An aspartate in a loop of the target, a zinc finger CGNR domain-containing protein from Streptomyces, meets a serine, a tryptophan and a lysine of the starting design, a 113-residue nanobody. Every structure and binding outcome described here is predicted by computation, and none is measured.

Target: MSKTAVISEAEELMAFLNTWLIPNDTRQPTETLPDLATDRDRWDKTFARVPAPVTPAEREELLGLRDELRADVEERGWGRLDTWLQRSPLRARVQEGHLVHRGADTPTGEVLKLAVELVAQGRWTRVRACPDCRWVFYDQSRNNSRVWCSMYAGETGRACGSIAKVKEMRSRSAG

Starting nanobody: QVQLQESGGGLVQPGGSLRLSCAASGTITIISVLGWYRQAPGKERELVASIWAFDVINYAESVEGRFTISRDNVKNTLYLQMNSLKPEDTAMYYCRDKRDGSWGQGTQVTVSS

Folding the sequences together gives this model.
């Protein structure tokens, strides 16, 4: 099965969460979800599992879901995810000896399924938000210890983590 | 780790055009974060153009309006279209995957009469 035909569940969730982003080059928060949600061709090229929202209500619900899941990821928690699951529960199924989840046939239901699959695999806490640029990334480190993304802005900006390290050094020197 | 290979550099007259390509060994997608950089002799590398997730694009002030960054997710290739070239654009040009910090080996662009 070609990986290029279907992105991983983790990558798809991170794509959804990164529809809001702060490029290091400009430091300007940028919202892309509303435009993407009304561009079916771009949506289908981005999301393999999450269907394009059809109605304005579905689009607005996705925007709220994105923001609340980002808040959970940034706080390294799961409370908002659990609240969403109480409103829109998934069914557990067992297929070929594996646990699978099935939710509502909606964009929201499919996003919740992506999140729950990561939780079930013990991988939720590996999805992290950079404290500097708030980019959502997957922590590949052995001890789940990566704090900053590896984004490099070159000469028009600074790599994530470098600002925090300079600020920390200045605090130690002053005190 | 993504392997990157630039091509398309060369010698061109002022006012001319070149199209740089960067072939990637890994998959380039709508969520890839990529950039073109350049380094003139005796200078630091500088960002020329970046393309962030969902085609959020930024240009260095010195090239805005003249250069266009784009990507082709089918060909797995990043492009830099350079128009209205000036002698001060002479540099080694590098592509970079900004998510993992990988660099290409570079392609030389020389603008002279």
């Amino acid at each position: 099965m070609s990986k290029t035909a279907v992105i991983s569940e983790a990558e798809e969730l991170m794509a959804f969460l990164n529809t809001w982003l702060i490029p290091n080059d400009t430091r300007q928060p940028t919202e892309t979800l509303p435009d993407l949600a009304t561009d079916r061709d771009r949506w289908d090229k981005t999301f393999a599992r999450v269907p394009a929202p059809v109605t304005p209500a579905e689009r607005e619900e996705l925007l709220g879901l994105r923001d609340e899941l980002r808040a959970d990821v940034e706080e390294r928690g799961w409370g908002r995810l659990d609240t969403w699951l109480q409103r829109s529960p998934l069914r557990a199924r067992v297929q070929e000896g594996h646990l699978v989840h099935r939710g509502a046939d909606t964009p929201t239901g499919e996003v919740l399924k992506l999140a729950v699959e990561l939780v079930a695999q013990g991988r939720w806490t590996r999805v992290r938000a950079c404290p500097d640029c708030r980019w959502v990334f997957y922590d590949q480190s052995r001890n789940n210890s990566r704090v900053w993304c590896s984004m490099y802005a070159g000469e028009t900006g600074r790599a994530c983590g470098s600002i925090a390290k300079v600020k920390e050094m200045r605090s130690r020197s002053a005190g | 780790q993504v392997q990157l290979q630039e091509s398309g550099g060369g010698l061109v007259q002022p006012g001319g055009s070149l199209r740089l390509s960067c072939a990637a060994s890994g998959t380039i997608t709508i969520i890839s974060v990529l950039g073109w950089y350049r380094q003139a002799p005796g200078k630091e590398r500088e960002l020329v153009a970046s393309i962030w997730a969902f085609d959020v694009i930024n240009y260095a002030e010195s090239v805005e309006g003249r250069f266009t960054i784009s990507r082709d997710n089918v060909k797995n290739t990043l492009y830099l279209q350079m128009n209205s070239l000036k002698p001060e654009d002479t540099a080694m040009y590098y592509c970079r995957d900004k998510r993992d910090g990988s660099w290409g080996q570079g392609t030389q662009v020389t603008v002279s009469s």

Numbering is sequential along each chain and follows no antibody scheme. The aspartate is target D25, and these three binder partners are S50, W52 and K98. Elsewhere, CDR1 and binder F54 lie against a largely helical patch that includes target A15, T19, L36 and T46, while CDR3 meets target M151 and Y152. Each mutant is made from, and compared with, the best design so far.

## Mutant 1: S50H+K98R

S50H+K98R is predicted to impair binding severely. Binder H50 keeps the hydrogen bond to target D25. R98, however, rests against target W135 and M151, giving up the lysine's salt bridge to D25 and its hydrogen bonds to the Y152 backbone. Positive charge alone may not suffice at position 98, although H50 could share the blame. The starting design is retained.

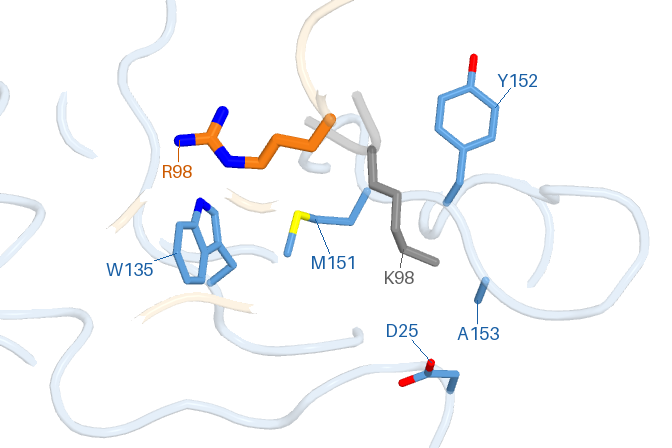
K98R is shown with the old side chain in gray, the new one in orange, and target D25, W135, M151 and Y152 in blue. Throughout, dashed lines are the polar contacts of just the one model drawn; the discussion ignores those that don't recur across predictions.

## Mutant 2: A53P+R99E

For A53P+R99E, predicted affinity rises. In CDR2, P53 lies against target W135, as the alanine does. In CDR3, E99 preserves the contact with target M151 and adds a backbone hydrogen bond to S150. The new bond may help, and proline may stiffen its loop, but the two effects cannot be separated. Both replacements are carried forward.

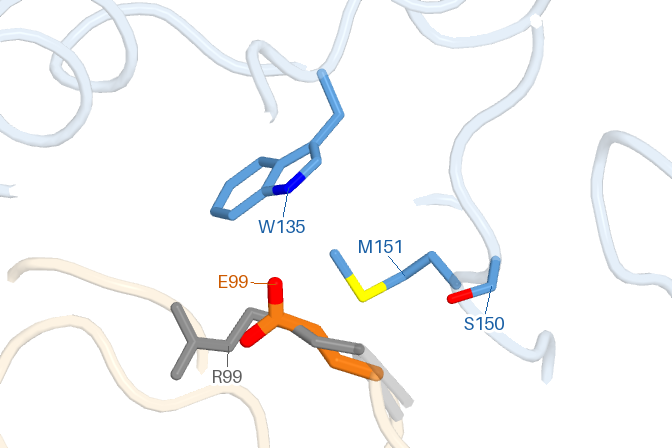
R99E is shown beside target W135, S150 and M151.

## Mutant 3: N58H+D100F

The N58H+D100F mutant looks like a better binder in the model. Binder H58 trades the asparagine's hydrogen bond to target D25 for packing against it, and still touches T26. Binder D100 only grazes target Y152, and F100 has no lasting contact. The benefit may be indirect, since framework Y37 and W103 now close against target Y152 and binder K98 gains a hydrogen bond to target N24. Both replacements are kept.

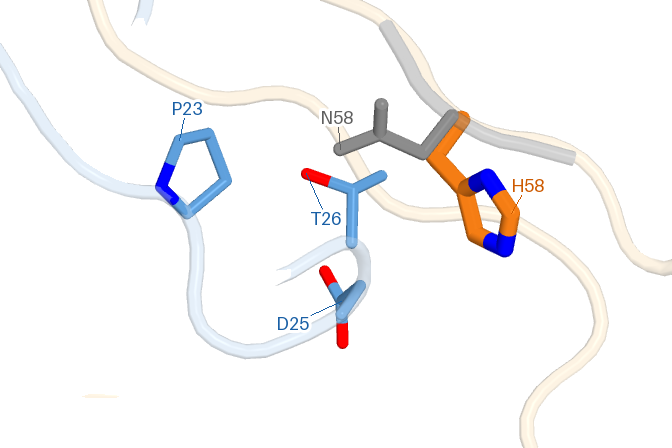
N58H is shown beside target P23, D25 and T26.

## Mutant 4: K98M+E99R

K98M+E99R appears strongly detrimental to predicted binding. Binder M98 retains the backbone pairing with target Y152 but, lacking an ammonium group, loses the D25 salt bridge and the lysine's other hydrogen bonds. Binder R99 touches target M151 without the hydrogen bond and packing that E99 now makes with target W135. The framework contacts with target Y152 also disappear. Lost polar bonds are a plausible cause, and the mutant is dropped.

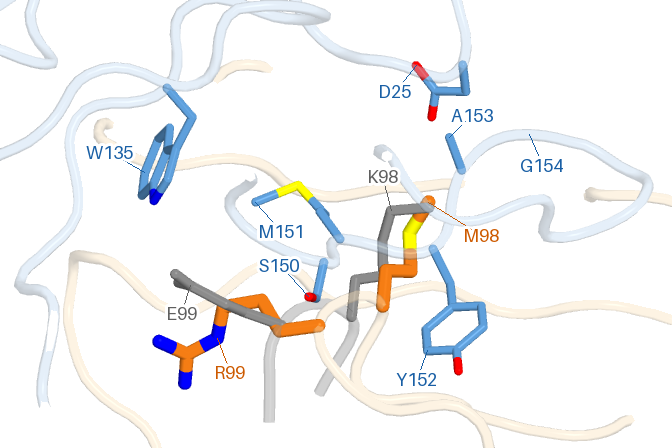
K98M+E99R is shown with target D25, W135, M151 and Y152.

## Mutant 5: F54W+V56S

With F54W+V56S, computed affinity falls sharply. In the best design so far, binder F54 sits among target T19, T32, L36 and T46, and binder V56 covers target T30. The mutant cannot be placed reliably on the target, so its contacts are unknown. Tryptophan may be too large, or serine may remove useful nonpolar surface. Neither is kept.

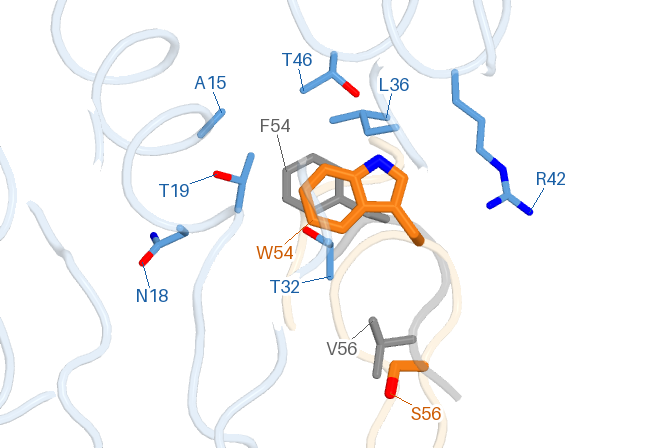
F54W+V56S is shown with target T19, T32, L36, R42 and T46.

## Mutant 6: T29S+I31L

T29S+I31L is a predicted improvement. Neither threonine nor serine at CDR1 position 29 holds a contact with the target. Binder I31 touches only target A15, whereas L31 also reaches E11 and M14 on the same helix, and binder F54 gains contact with target N18. Leucine branches farther from the backbone and may fit this surface better, though it is not tested alone. Both replacements are carried forward.

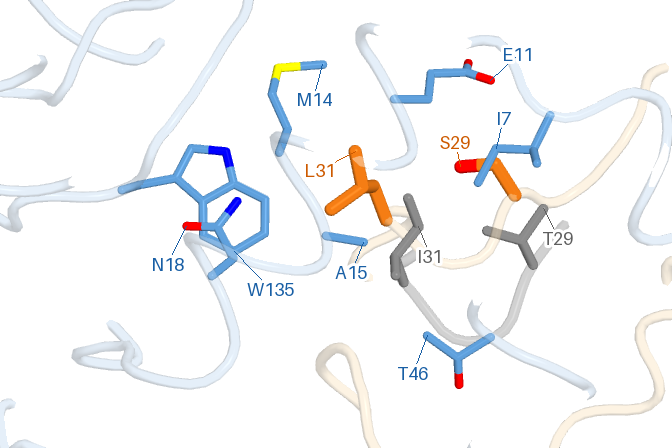
T29S+I31L is shown with target E11, M14, A15 and N18.

## Mutant 7: I30P+E99D

For I30P+E99D, modelled affinity falls far below that of the best design so far. Binder I30 spans target I7, A15 and T46, whereas proline only brushes T46. Binder D99 hydrogen-bonds to target S150 but loses the glutamate's bond to W135 and contact with M151, perhaps because it is one methylene shorter. CDR1 and CDR3 both lose coverage, and the pair is discarded.

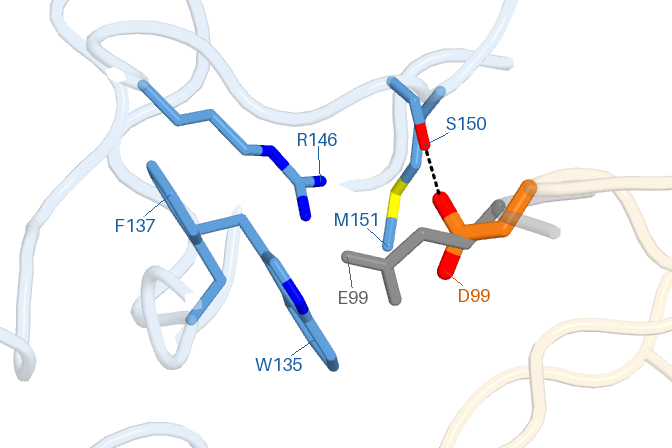
E99D is shown beside target W135, S150 and M151.

## Mutant 8: L31W+F54Y

The L31W+F54Y mutant looks like a much worse binder in the prediction. Binder W31 leaves target E11 and M14 and lies against I7, A15 and T46. It may crowd out binder I30, which loses target I7 and A15. Binder Y54 gains a hydrogen bond to the target A15 backbone but no longer packs against A15 or N18. New hydrogen bonds from binder Y37 and R96 apparently do not compensate, and neither replacement is kept.

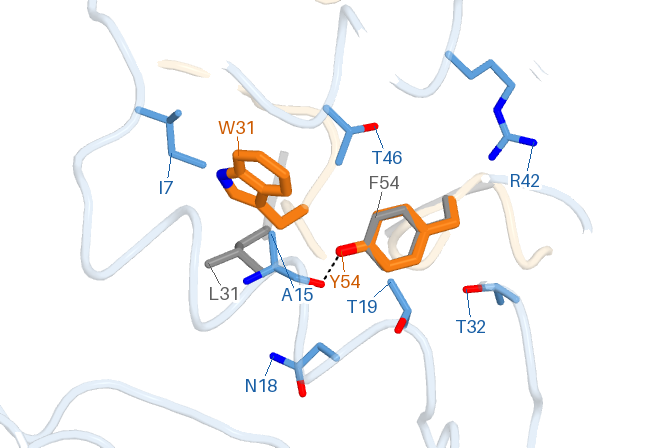
L31W+F54Y is shown with target I7, A15, N18, T19 and T46.

## Mutant 9: W52M+R96L

W52M+R96L appears highly detrimental to computed binding. Binder W52 bridges target L21, P23 and N24 on one side and W135 and M151 on the other, while hydrogen-bonding to D25. Methionine touches only P23 and D25, presumably for want of the broad ring and its NH donor. Binder L96 loses the arginine's contact with target Y152 and merely skims G154 and E155. The mutant is set aside.

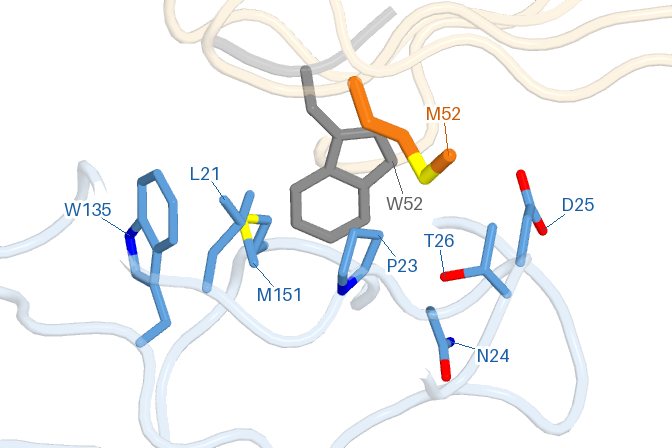
W52M is shown among target L21, P23, N24, D25, W135 and M151.

## Mutant 10: S50N+H58Y

With S50N+H58Y, expected affinity falls. Binder N50 still hydrogen-bonds to target D25, and Y58 covers target D25 and T26 as histidine does, so the local contacts do not explain the result. Farther away, binder I30, L31 and V33 lose target A15, E11 and W135, respectively, which could reflect a shift to accommodate the larger side chains. S50 and H58 stay.

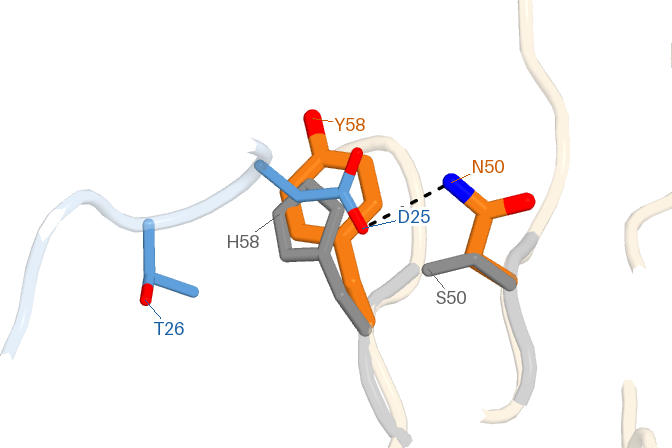
S50N+H58Y is shown beside target D25 and T26.

## Mutant 11: I30N+K98H

I30N+K98H brings a large predicted impairment. Binder N30 hydrogen-bonds to target T46 in place of the isoleucine's broader nonpolar contact. Binder H98 keeps only the backbone pairing with target Y152. Histidine is shorter than lysine and mostly neutral, so it seems poorly suited to target N24 and D25. Both replacements are dropped.

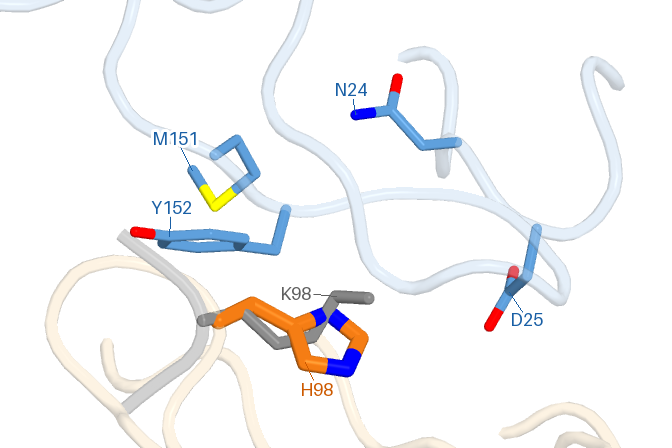
K98H is shown with target N24, D25, M151 and Y152.

## Mutant 12: R96K+E99P

For R96K+E99P, predicted affinity falls steeply. Binder K96 conserves the charge but has no stable target contact, suggesting that arginine's length or flat end suits target Y152. Binder P99 still touches target M151 but, with neither a carboxylate nor a backbone NH, makes no hydrogen bond to W135 or S150. The best design so far is unchanged.

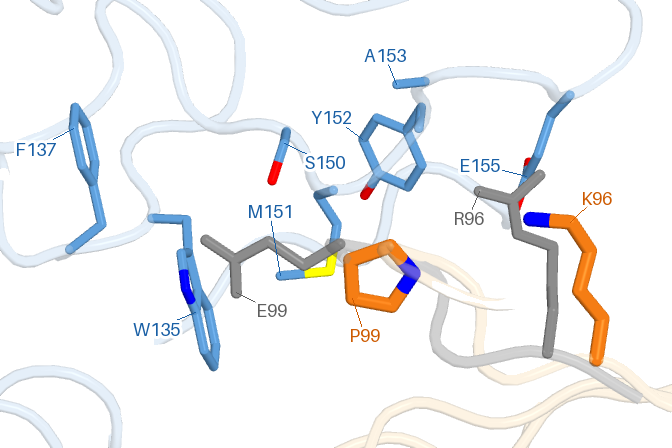
R96K+E99P is shown with target W135, S150, M151 and Y152.

## Mutant 13: L31I+W52F

The L31I+W52F mutant is modelled as a far worse binder. Restoring isoleucine at binder position 31 again confines its contact to target A15. Binder F52 retains target L21 and P23 but loses N24, W135, M151 and the hydrogen bond to D25. A smaller aromatic ring therefore seems an incomplete substitute for tryptophan, although the reversion may contribute to the decline. Neither replacement is kept.

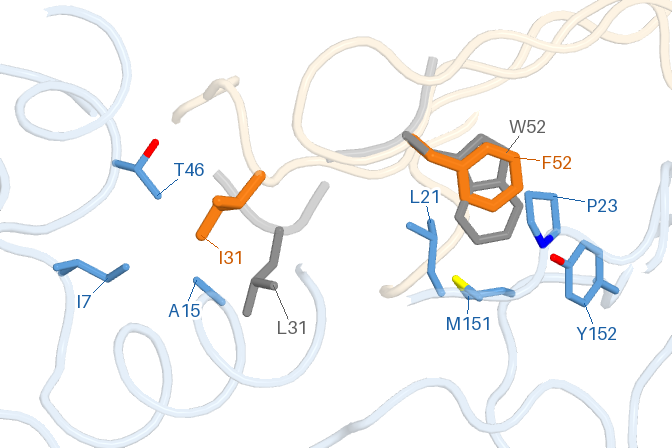
L31I+W52F is shown with target A15, L21, P23 and M151.

## Mutant 14: L31A+F54L

L31A+F54L appears detrimental to predicted binding. Binder A31 loses target E11, M14 and A15 and scarcely reaches W135. Binder L54 keeps target T19, T32, L36 and the backbone hydrogen bond to R42, but releases A15, N18 and T46. The smaller side chains probably leave the helical patch underfilled, and the mutant is dropped.

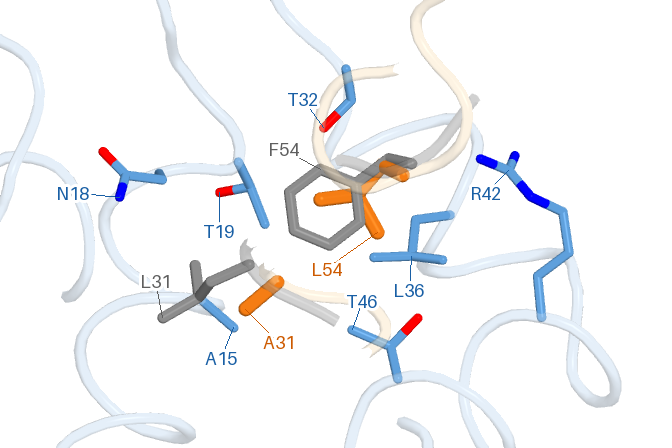
L31A+F54L is shown with target A15, N18, T19, T32, L36 and T46.

## Mutant 15: D55E+K98T

With D55E+K98T, computed affinity falls greatly. Either acid at binder position 55 makes only marginal contact with target R42. The short, neutral T98 preserves the backbone pairing with target Y152 and none of the lysine's other interactions, making it the likelier cause. Both replacements are discarded.

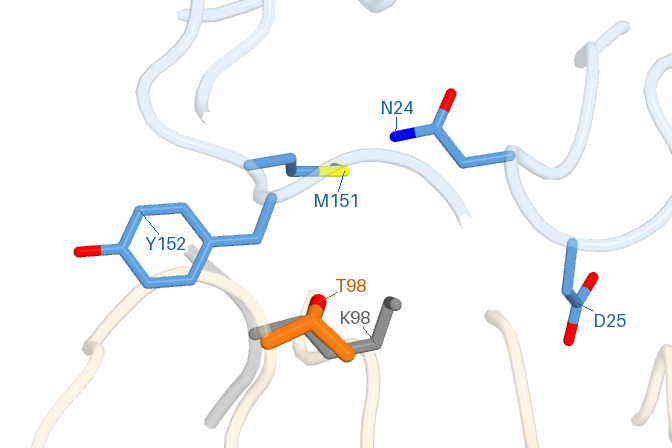
K98T is shown with target N24, D25, M151 and Y152.

## Mutant 16: K98L+E99R

K98L+E99R is predicted to impair binding. Binder L98 keeps the backbone pairing with target Y152 and also packs against that residue, but loses N24 and D25. Binder R99 retains target M151 without the hydrogen bonds to W135 and S150. The leucine's packing might explain why the penalty is milder than for K98M+E99R, although the two mutants have different parents. Neither replacement is kept.

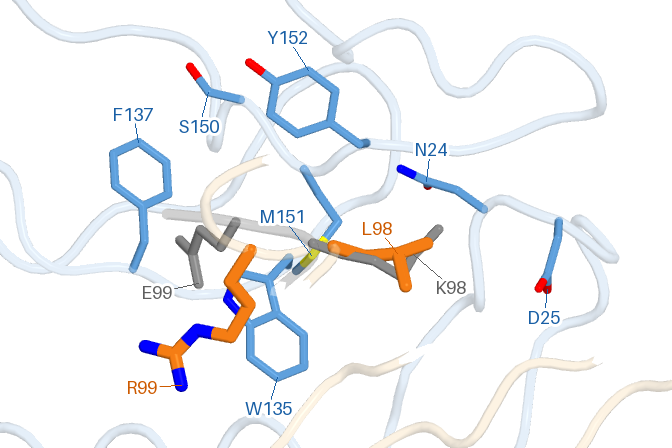
K98L+E99R is shown with target N24, D25, W135, S150, M151 and Y152.

## Final design and target preferences

The best design overall is mutant 6, which carries T29S+I31L+A53P+N58H+R99E+D100F. Its interface is modelled with confidence, and it is predicted to bind far better than the starting nanobody.

Final sequence: QVQLQESGGGLVQPGGSLRLSCAASGTISILSVLGWYRQAPGKERELVASIWPFDVIHYAESVEGRFTISRDNVKNTLYLQMNSLKPEDTAMYYCRDKEFGSWGQGTQVTVSS

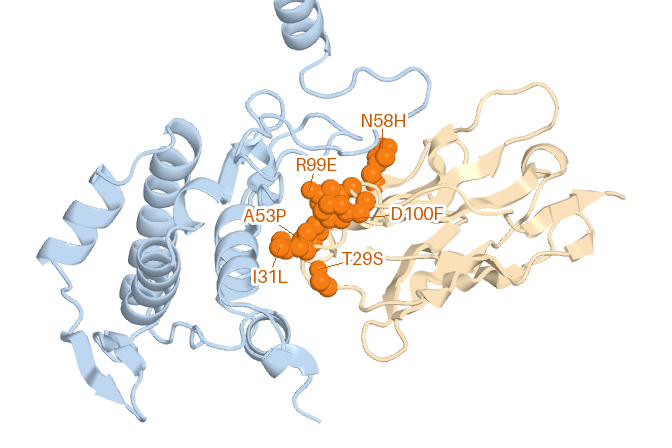
The final complex is shown with the target in pale blue, the binder in pale orange and the side chains that differ from the start as orange spheres.

Because replacements come in pairs, preferences at single positions are inferences. Around target D25, the predictions favor lysine at binder position 98 for the salt bridge, tryptophan at 52 for broad packing and a hydrogen bond, a small serine at 50 and histidine at 58. Every mutant that replaces K98 or W52 fares worse, including those with arginine or phenylalanine.

Near target W135 and S150 to Y152, the predictions favor glutamate at binder position 99 for hydrogen bonding and accommodate proline at 53. Binder R96 and the framework aromatics Y37 and W103 supply packing around target Y152. Shortening or rigidifying residue 99 accompanies large predicted losses.

On the helical patch, the predictions favor nonpolar binder side chains of matching size: isoleucine at 30, leucine at 31, phenylalanine at 54 and valine at neighboring 56. They argue against enlarging or trimming these residues, and against trading their packing for an isolated hydrogen bond.